Antibody Fv variants against a bacterial MoaD/ThiS family protein

The surface this antibody covers on its target, a bacterial MoaD/ThiS family protein, is largely helical, with a strand on one side and a loop on the other. It mixes acidic, basic and nonpolar side chains. The heavy chain (HC) covers the strand and much of the helical face, while the light chain (LC) meets an acidic helical stretch and the loop beyond.

Target sequence: METADKNARGCQTAIQVLYFGLVRNAVKEAEETVMLPAGATVRDLLDILCQKHGEPLSDALFTVEGTLTASAMILLDGTNIYYAKGLDTEIDNQKSLHVLLTTTAMAGG

Starting Fv: VH: QVQLQESGPGLVKPSETLSLTCTVSGFNVGVSNWHWVRQAPGKGLEWLGVIHVVVGEEYNTPFTSRLTISVDTSKNQFSLKLSSVTAADTAVYYCARAYIREIDHWGQGTLVTVSS VL: EIVLTQSPDFQSVTPKEKVTITCRASQSVSTYLHWYQQKPDQSPKLLIKHASVLQSGIPSRFSGSGSGTDFTLTINSLEAEDAATYYCQQSYGNLWTFGQGTKLEIK

Predicted structure:
Amino acid sequence: METADKNARGCQTAIQVLYFGLVRNAVKEAEETVMLPAGATVRDLLDILCQKHGEPLSDALFTVEGTLTASAMILLDGTNIYYAKGLDTEIDNQKSLHVLLTTTAMAGG
Amino acid sequence: QVQLQESGPGLVKPSETLSLTCTVSGFNVGVSNWHWVRQAPGKGLEWLGVIHVVVGEEYNTPFTSRLTISVDTSKNQFSLKLSSVTAADTAVYYCARAYIREIDHWGQGTLVTVSS
Amino acid sequence: EIVLTQSPDFQSVTPKEKVTITCRASQSVSTYLHWYQQKPDQSPKLLIKHASVLQSGIPSRFSGSGSGTDFTLTINSLEAEDAATYYCQQSYGNLWTFGQGTKLEIK
């Protein structure tokens, strides 16, 4: 357990979260690192972040139905999660999550 | 498939520490928000606090000096300790999971009686 | 602390009638107001999230409305199984609170 004390061995996977544009203003941070267990999804990560940052982030990213807003863009290692499993996309070996709102009005629904 | 089950002593003497454990199955305790809520007999629901493994704890104001919520990720459990109990702490205690900012899963609840 | 005040505390109602329960917050909670149903000897169950969104599996006779400080839970055409205590709960800030509850009885 001595090596686990350094958070370098036996630890969960680290992912760097980067905020851009209006989301960055809402959370008042440019980036942060989150430790996740194996099998965690993008949904799990965003849930943690919304609990940490409160309604400013949750209002920016989620509809009241619990779905991503049409303007929310979530990139996992540069790939939009829309082209994977969306919020159910598992975070495995990816190192970064980009969180932003598009400035162009996108058809939400 | 997320299931929450409270366990612990049903009887606690005044001035002692009430200690409960919530065993989580079907979900990793390390990635969500875990709450304790209680309900005194014949009374309404009272939020006690929350723990987020990454973010930390937040306790309802009356309990900040007596309440500790903690997580044991190796057992997939989270726990409540409430010190210096009185008869006013007699209640059904629920563990719960929140998604984003609403509670979507509740345990069955366990009655804890504080009595000499 | 954000205090939630429900009205009425208790109501006896005839089946098939419309029931309205209100919840007033002491300060704005935006749409971070949720409704739970608790039947005797059972755990609470989420009915409505974010003021107006019906939780999956909940009958469509339940609906919610409001934002800010004033919220309403409506049961259109009450059924016998709806006899329960109903709680509003806010999650706007870091300290969450419940309303005192509204008990509905049939008859």

All structures and binding effects here are computed predictions, not measurements. Numbering is sequential along each chain, not by an antibody scheme. Binder residues carry HC or LC, and unprefixed residues belong to the target. Each candidate is compared with the parent, the best design so far.

HC p.Ile100Leu, in CDR-H3, makes the modelled interaction much stronger. Both residues hydrogen-bond to Asp47 through their backbone and touch Phe62, but leucine trades packing against Asp47 for Cys50 and Gly66. Moving the branch outward probably suits this nonpolar patch, even though HC Asn33 loses its hydrogen bond to Asp47. This candidate becomes the parent.

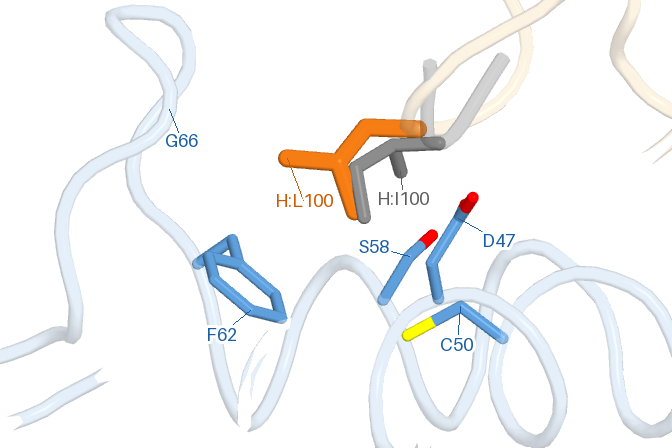
HC p.Ile100Leu, with the old side chain gray, the new one orange, and target residues Asp47, Cys50, Phe62 and Gly66 blue. Only one of the repeated predictions is pictured each time, with dashes for its possible hydrogen bonds; the description keeps to bonds found in a majority of the models.

Next door, HC p.Arg101Val is expected to hurt badly. The arginine hydrogen-bonds to the Gln51 backbone and lies against Gly54, whereas the valine variant cannot be placed reliably on the target. A short nonpolar side chain presumably lacks both the reach and the donor needed here.

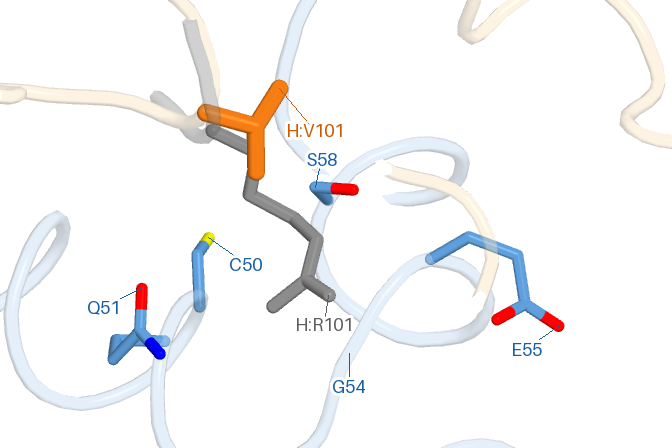
HC p.Arg101Val laid onto the parent's pose, near Cys50, Gln51 and Gly54.

The pair HC p.Leu100Glu/LC p.Tyr92Phe is far inferior by the score. In the parent, the leucine sits among Cys50, Phe62 and Gly66, and the CDR-L3 tyrosine rests on Glu55. The candidate has no dependable binding mode. A carboxylate on a nonpolar patch beside Asp47 is a plausible cause, but neither mutation is tested alone.

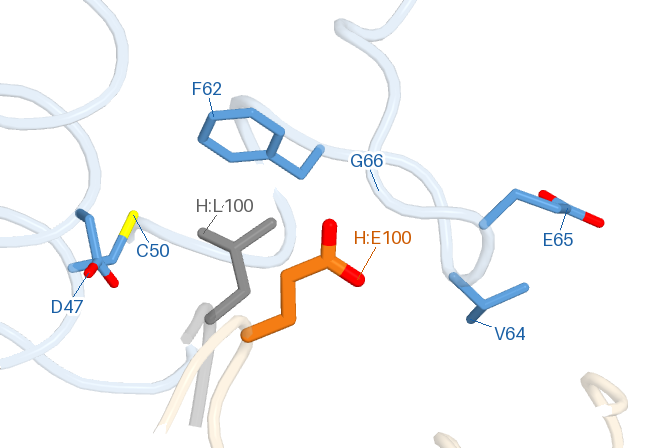
HC p.Leu100Glu superposed on the parent's pose, near Asp47, Cys50 and Phe62.

For HC p.Asn33Arg, in CDR-H1, the predicted effect is strongly negative. Asparagine fits against Gln51, and with arginine the docking becomes uncertain. It may simply be too long for a position this close to the helix.

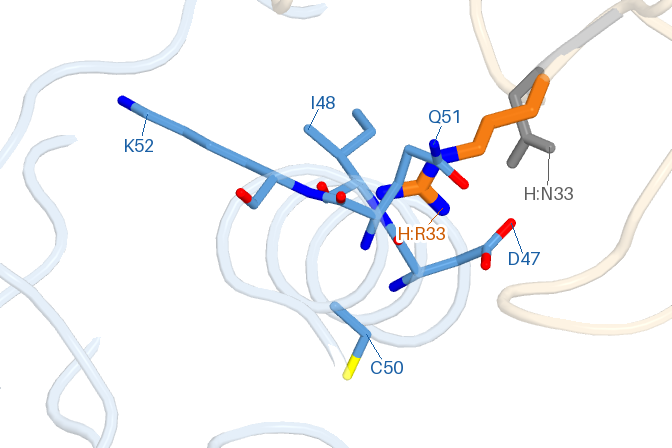
HC p.Asn33Arg overlaid on the parent's pose, beside Asp47, Ile48 and Gln51.

With HC p.Val31Met, in the same loop, the modelled interaction gets weaker. Valine touches Pro37 and Asp44, and methionine keeps both while adding Gly39 and Ala40. The contacts do not explain the loss, though ordering a flexible side chain may carry a cost.

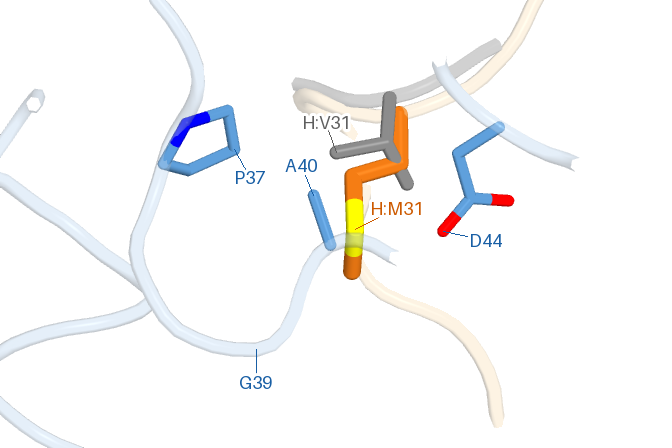
HC p.Val31Met with Pro37, Gly39, Ala40 and Asp44.

HC p.Tyr99Arg, in CDR-H3, is inferior by the score. Tyrosine hydrogen-bonds to Arg43 and lies against both it and Asp47. Arginine makes salt bridges to Asp44 and Asp47, and HC Asn33 regains its bond to Asp47, but the new positive charge sits close to Arg43. That repulsion and the lost tyrosine interactions probably outweigh the gains.

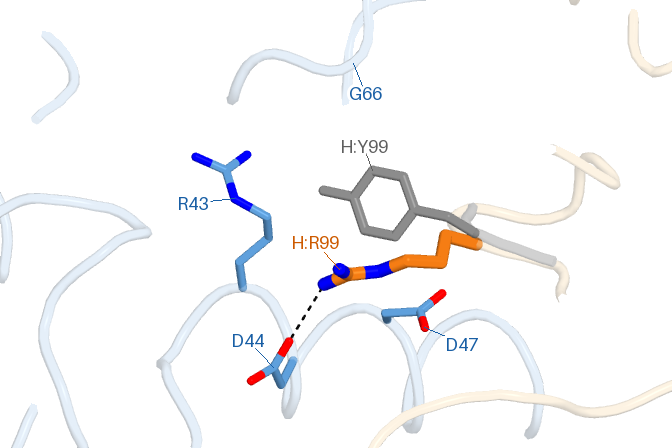
HC p.Tyr99Arg among Arg43, Asp44 and Asp47.

HC p.Leu100Ile/HC p.Arg101Lys has a large negative predicted effect. The parent's contacts with Cys50, Phe62 and the Gln51 backbone give way to an unresolved pose. Isoleucine already ranked far below leucine, yet the starting design docked with it, which suggests that lysine also fails to substitute for the arginine's guanidinium.

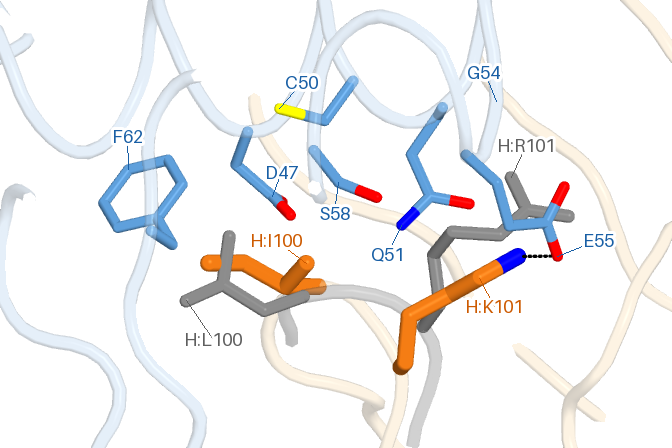
HC p.Leu100Ile/HC p.Arg101Lys with Asp47, Cys50, Gln51, Gly54 and Phe62.

The combination HC p.Tyr99Arg/LC p.Thr31Ser makes the modelled interaction much weaker. Arginine again exchanges the tyrosine's hydrogen bond for salt bridges to Asp44 and Asp47, beside the like charge of Arg43. LC position 31, in CDR-L1, only grazes Val64 with either residue. The drop exceeds that for arginine alone, so serine seems to add a cost that the contacts do not explain.

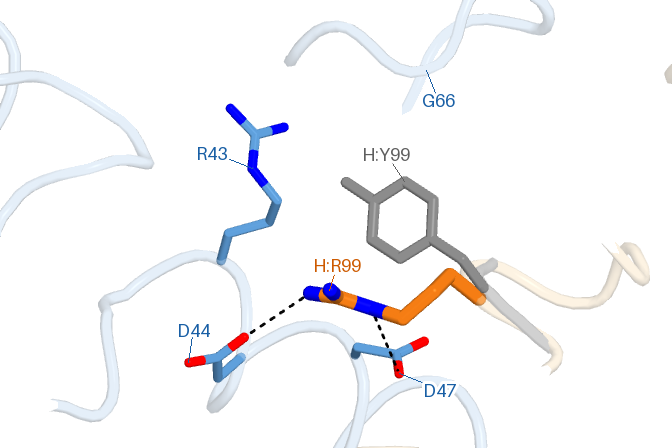
HC p.Tyr99Arg in the double mutant, near Arg43, Asp44 and Asp47.

HC p.Glu102Val, in CDR-H3, is superior by the score. Neither residue makes lasting contact with the target, but the HC Asn33 hydrogen bond to Asp47 returns. The effect is presumably indirect, through loop conformation or less negative charge near an acidic surface. The valine is carried forward alongside HC Leu100.

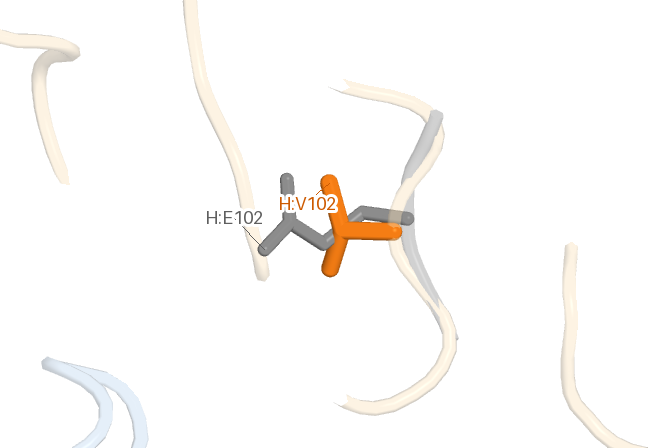
HC p.Glu102Val, with no target residue close enough to draw.

HC p.Asn33Gln is expected to hurt. Like asparagine, glutamine bonds to Asp47 and touches Gln51, and it adds a hydrogen bond to Gln51. The contacts alone would suggest a gain, so perhaps the extra methylene fits only with strain.

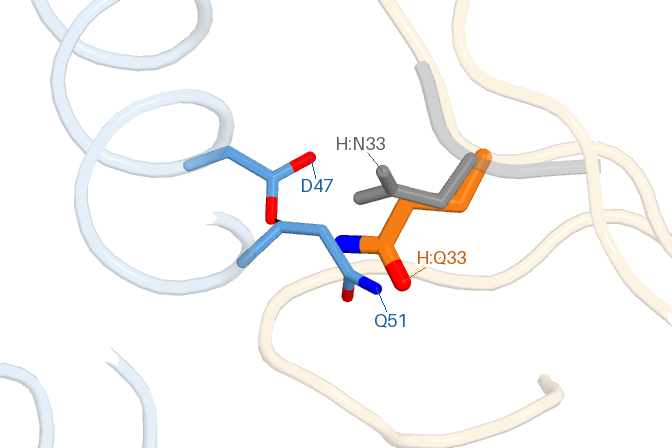
HC p.Asn33Gln beside Asp47 and Gln51.

In CDR-H2, HC p.Val55Glu leaves the modelled interaction essentially unchanged. Either side chain leans on Lys52, and glutamate forms no salt bridge with it. Nearby, HC His52 moves from Ile48 to Gln51. The position appears to tolerate a charge without profiting, and the parent keeps valine.

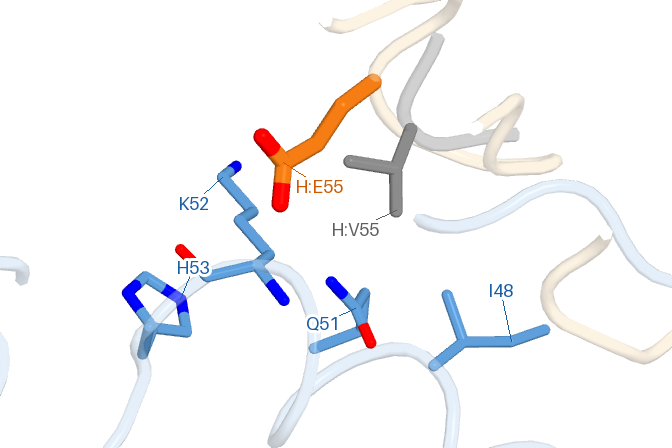
HC p.Val55Glu near Ile48, Gln51, Lys52 and His53.

The predicted effect of HC p.Tyr99Leu is strongly negative. Leucine retains the packing against Asp47 but gives up both the hydrogen bond and the packing with Arg43, while HC Leu100 loses Cys50. Nonpolar bulk alone apparently cannot replace the phenol.

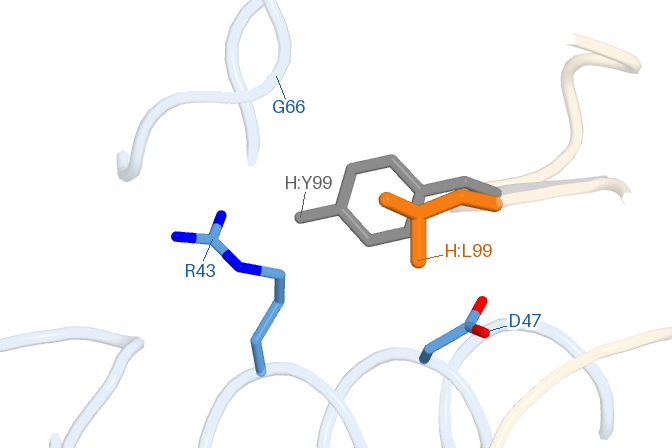
HC p.Tyr99Leu with Arg43, Asp47 and Gly66.

HC p.Asn33Arg/LC p.Tyr32Arg is expected to hurt severely. The parent's asparagine bonds to Asp47, and its CDR-L1 tyrosine to Ser58 and Asp59. Although both sites offer acidic partners, no trustworthy complex emerges with the arginines. The HC mutation already had that effect alone in an earlier parent, so the LC mutation's share is unknown.

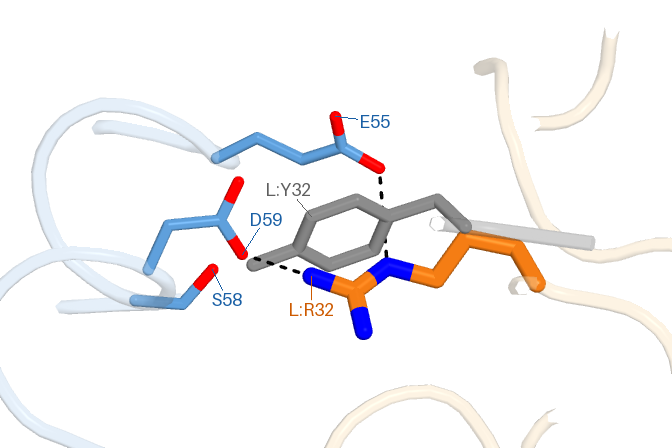
LC p.Tyr32Arg with Glu55, Ser58 and Asp59.

With HC p.Val31Leu/HC p.His52Asn, the modelled interaction gets stronger. Leucine keeps Pro37 and Asp44 and adds Ala40. In CDR-H2, asparagine replaces histidine's packing against Ile48 with a hydrogen bond to that residue's backbone. HC Val50 now reaches Gln51, and HC Val54 reaches Leu49 and Lys52, as though the loop has settled closer to the helix. The credit cannot be divided, and both mutations enter the parent.

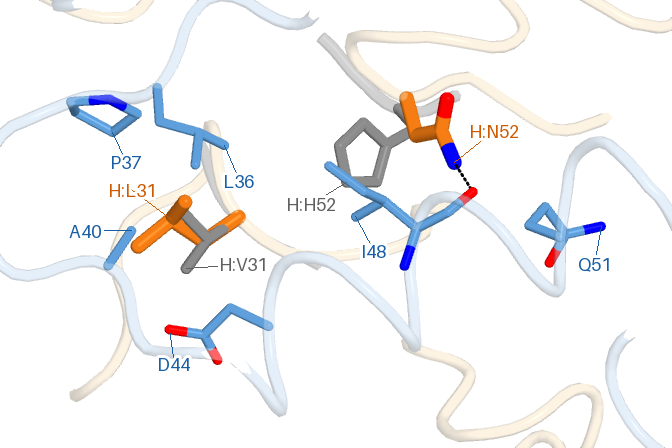
HC p.Val31Leu/HC p.His52Asn with Pro37, Ala40, Asp44, Ile48 and Gln51.

LC p.Tyr32Phe has a negative predicted effect. The ring still lies against Glu55 and Asp59 and touches Ser58, but the hydrogen bonds to Ser58 and to the side chain and backbone of Asp59 disappear. The missing hydroxyl is the likely cause, although HC Asn52 also loses its bond to Ile48.

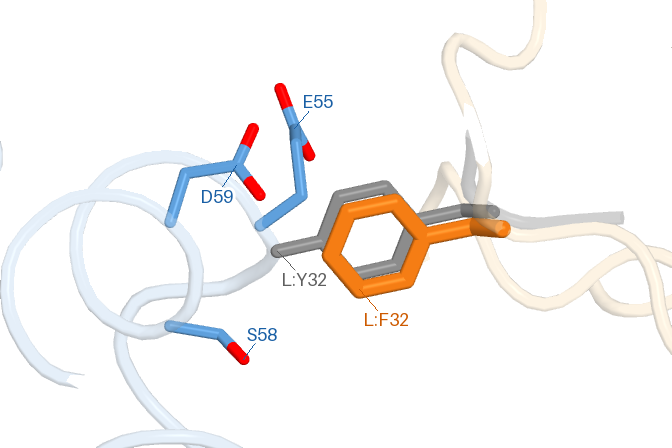
LC p.Tyr32Phe beside Glu55, Ser58 and Asp59.

By the score, HC p.Tyr99Ile is far inferior. Where tyrosine engages Arg43 and Asp47, isoleucine merely brushes Asp47, and some CDR-H2 contacts also slip. Together with arginine and leucine, this points to a need for the ring, its hydroxyl or both.

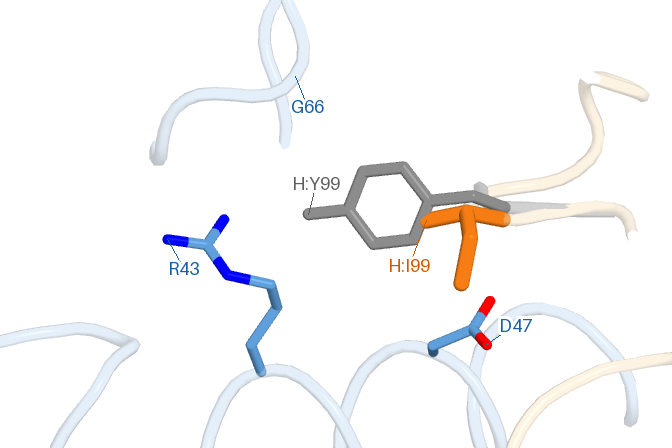
HC p.Tyr99Ile near Arg43, Asp47 and Gly66.

HC p.Asn33Tyr makes the modelled interaction far weaker. The ring presses against Asp47, Ile48 and Gln51, the hydrogen bond to Asp47 is gone, and the binder shifts on the target. HC Asn52 loses its bond to Ile48, and HC Val54 slides from Val34 to Met35. As with arginine and glutamine, the side chain is probably too large.

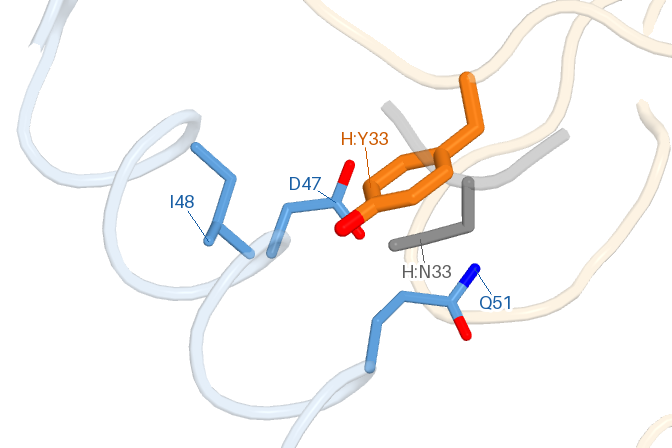
HC p.Asn33Tyr with Asp47, Ile48 and Gln51.

LC p.Tyr32Met is inferior by the score. Methionine keeps only the contact with Glu55, abandoning Ser58 and Asp59, and the HC Asn52 bond to Ile48 again goes. Like phenylalanine, it lacks the hydroxyl that this polar patch seems to prefer.

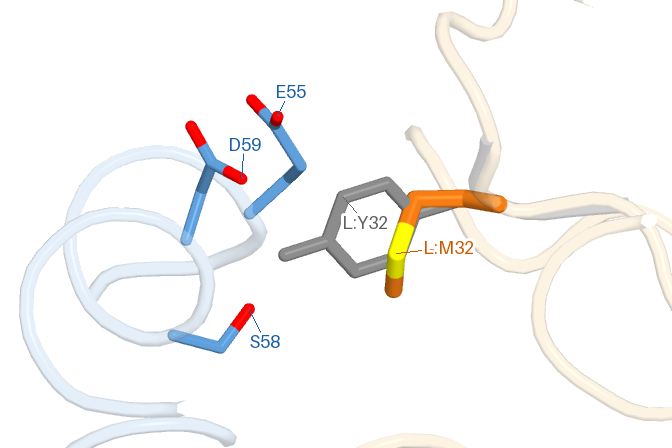
LC p.Tyr32Met near Glu55, Ser58 and Asp59.

The best design overall carries HC p.Val31Leu/HC p.His52Asn/HC p.Ile100Leu/HC p.Glu102Val, with the LC unchanged. It is far superior to the start by the score, and its interface is predicted with confidence.

Final Fv: VH: QVQLQESGPGLVKPSETLSLTCTVSGFNVGLSNWHWVRQAPGKGLEWLGVINVVVGEEYNTPFTSRLTISVDTSKNQFSLKLSSVTAADTAVYYCARAYLRVIDHWGQGTLVTVSS VL: EIVLTQSPDFQSVTPKEKVTITCRASQSVSTYLHWYQQKPDQSPKLLIKHASVLQSGIPSRFSGSGSGTDFTLTINSLEAEDAATYYCQQSYGNLWTFGQGTKLEIK

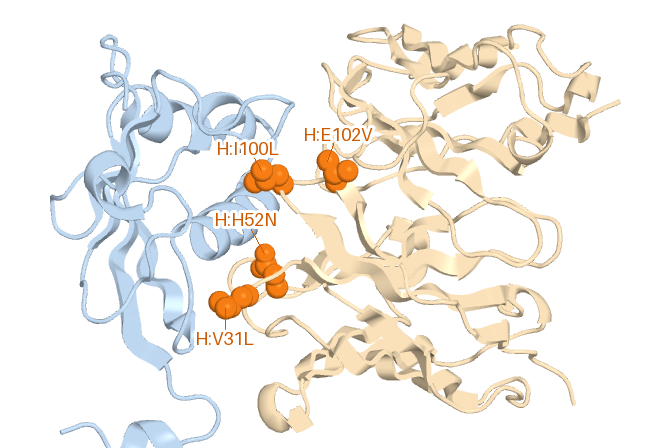
The whole final complex, with the target pale blue, the binder pale orange, and side chains that differ from the start as orange spheres.

Against this target, the predictions favor a CDR-H3 with tyrosine at HC 99 for Arg43 and Asp47, leucine at HC 100 for the Phe62 patch, and arginine at HC 101 for the backbone of Cys50 and Gln51. They also favor a compact asparagine at HC 33 bonding to Asp47, and tyrosine at LC 32 bonding to Ser58 and Asp59. Around that core, leucine at HC 31 and asparagine at HC 52 are preferred as a pair, valine outranks glutamate at HC 102, and HC 55 accepts either valine or glutamate.

They disfavor larger residues at HC 33, methionine at HC 31, aliphatic or positive side chains at HC 99, shorter ones at HC 101, and loss of the hydroxyl at LC 32. The acidic residues on this face are no invitation to add arginine, since every candidate that introduces one is predicted to bind more weakly.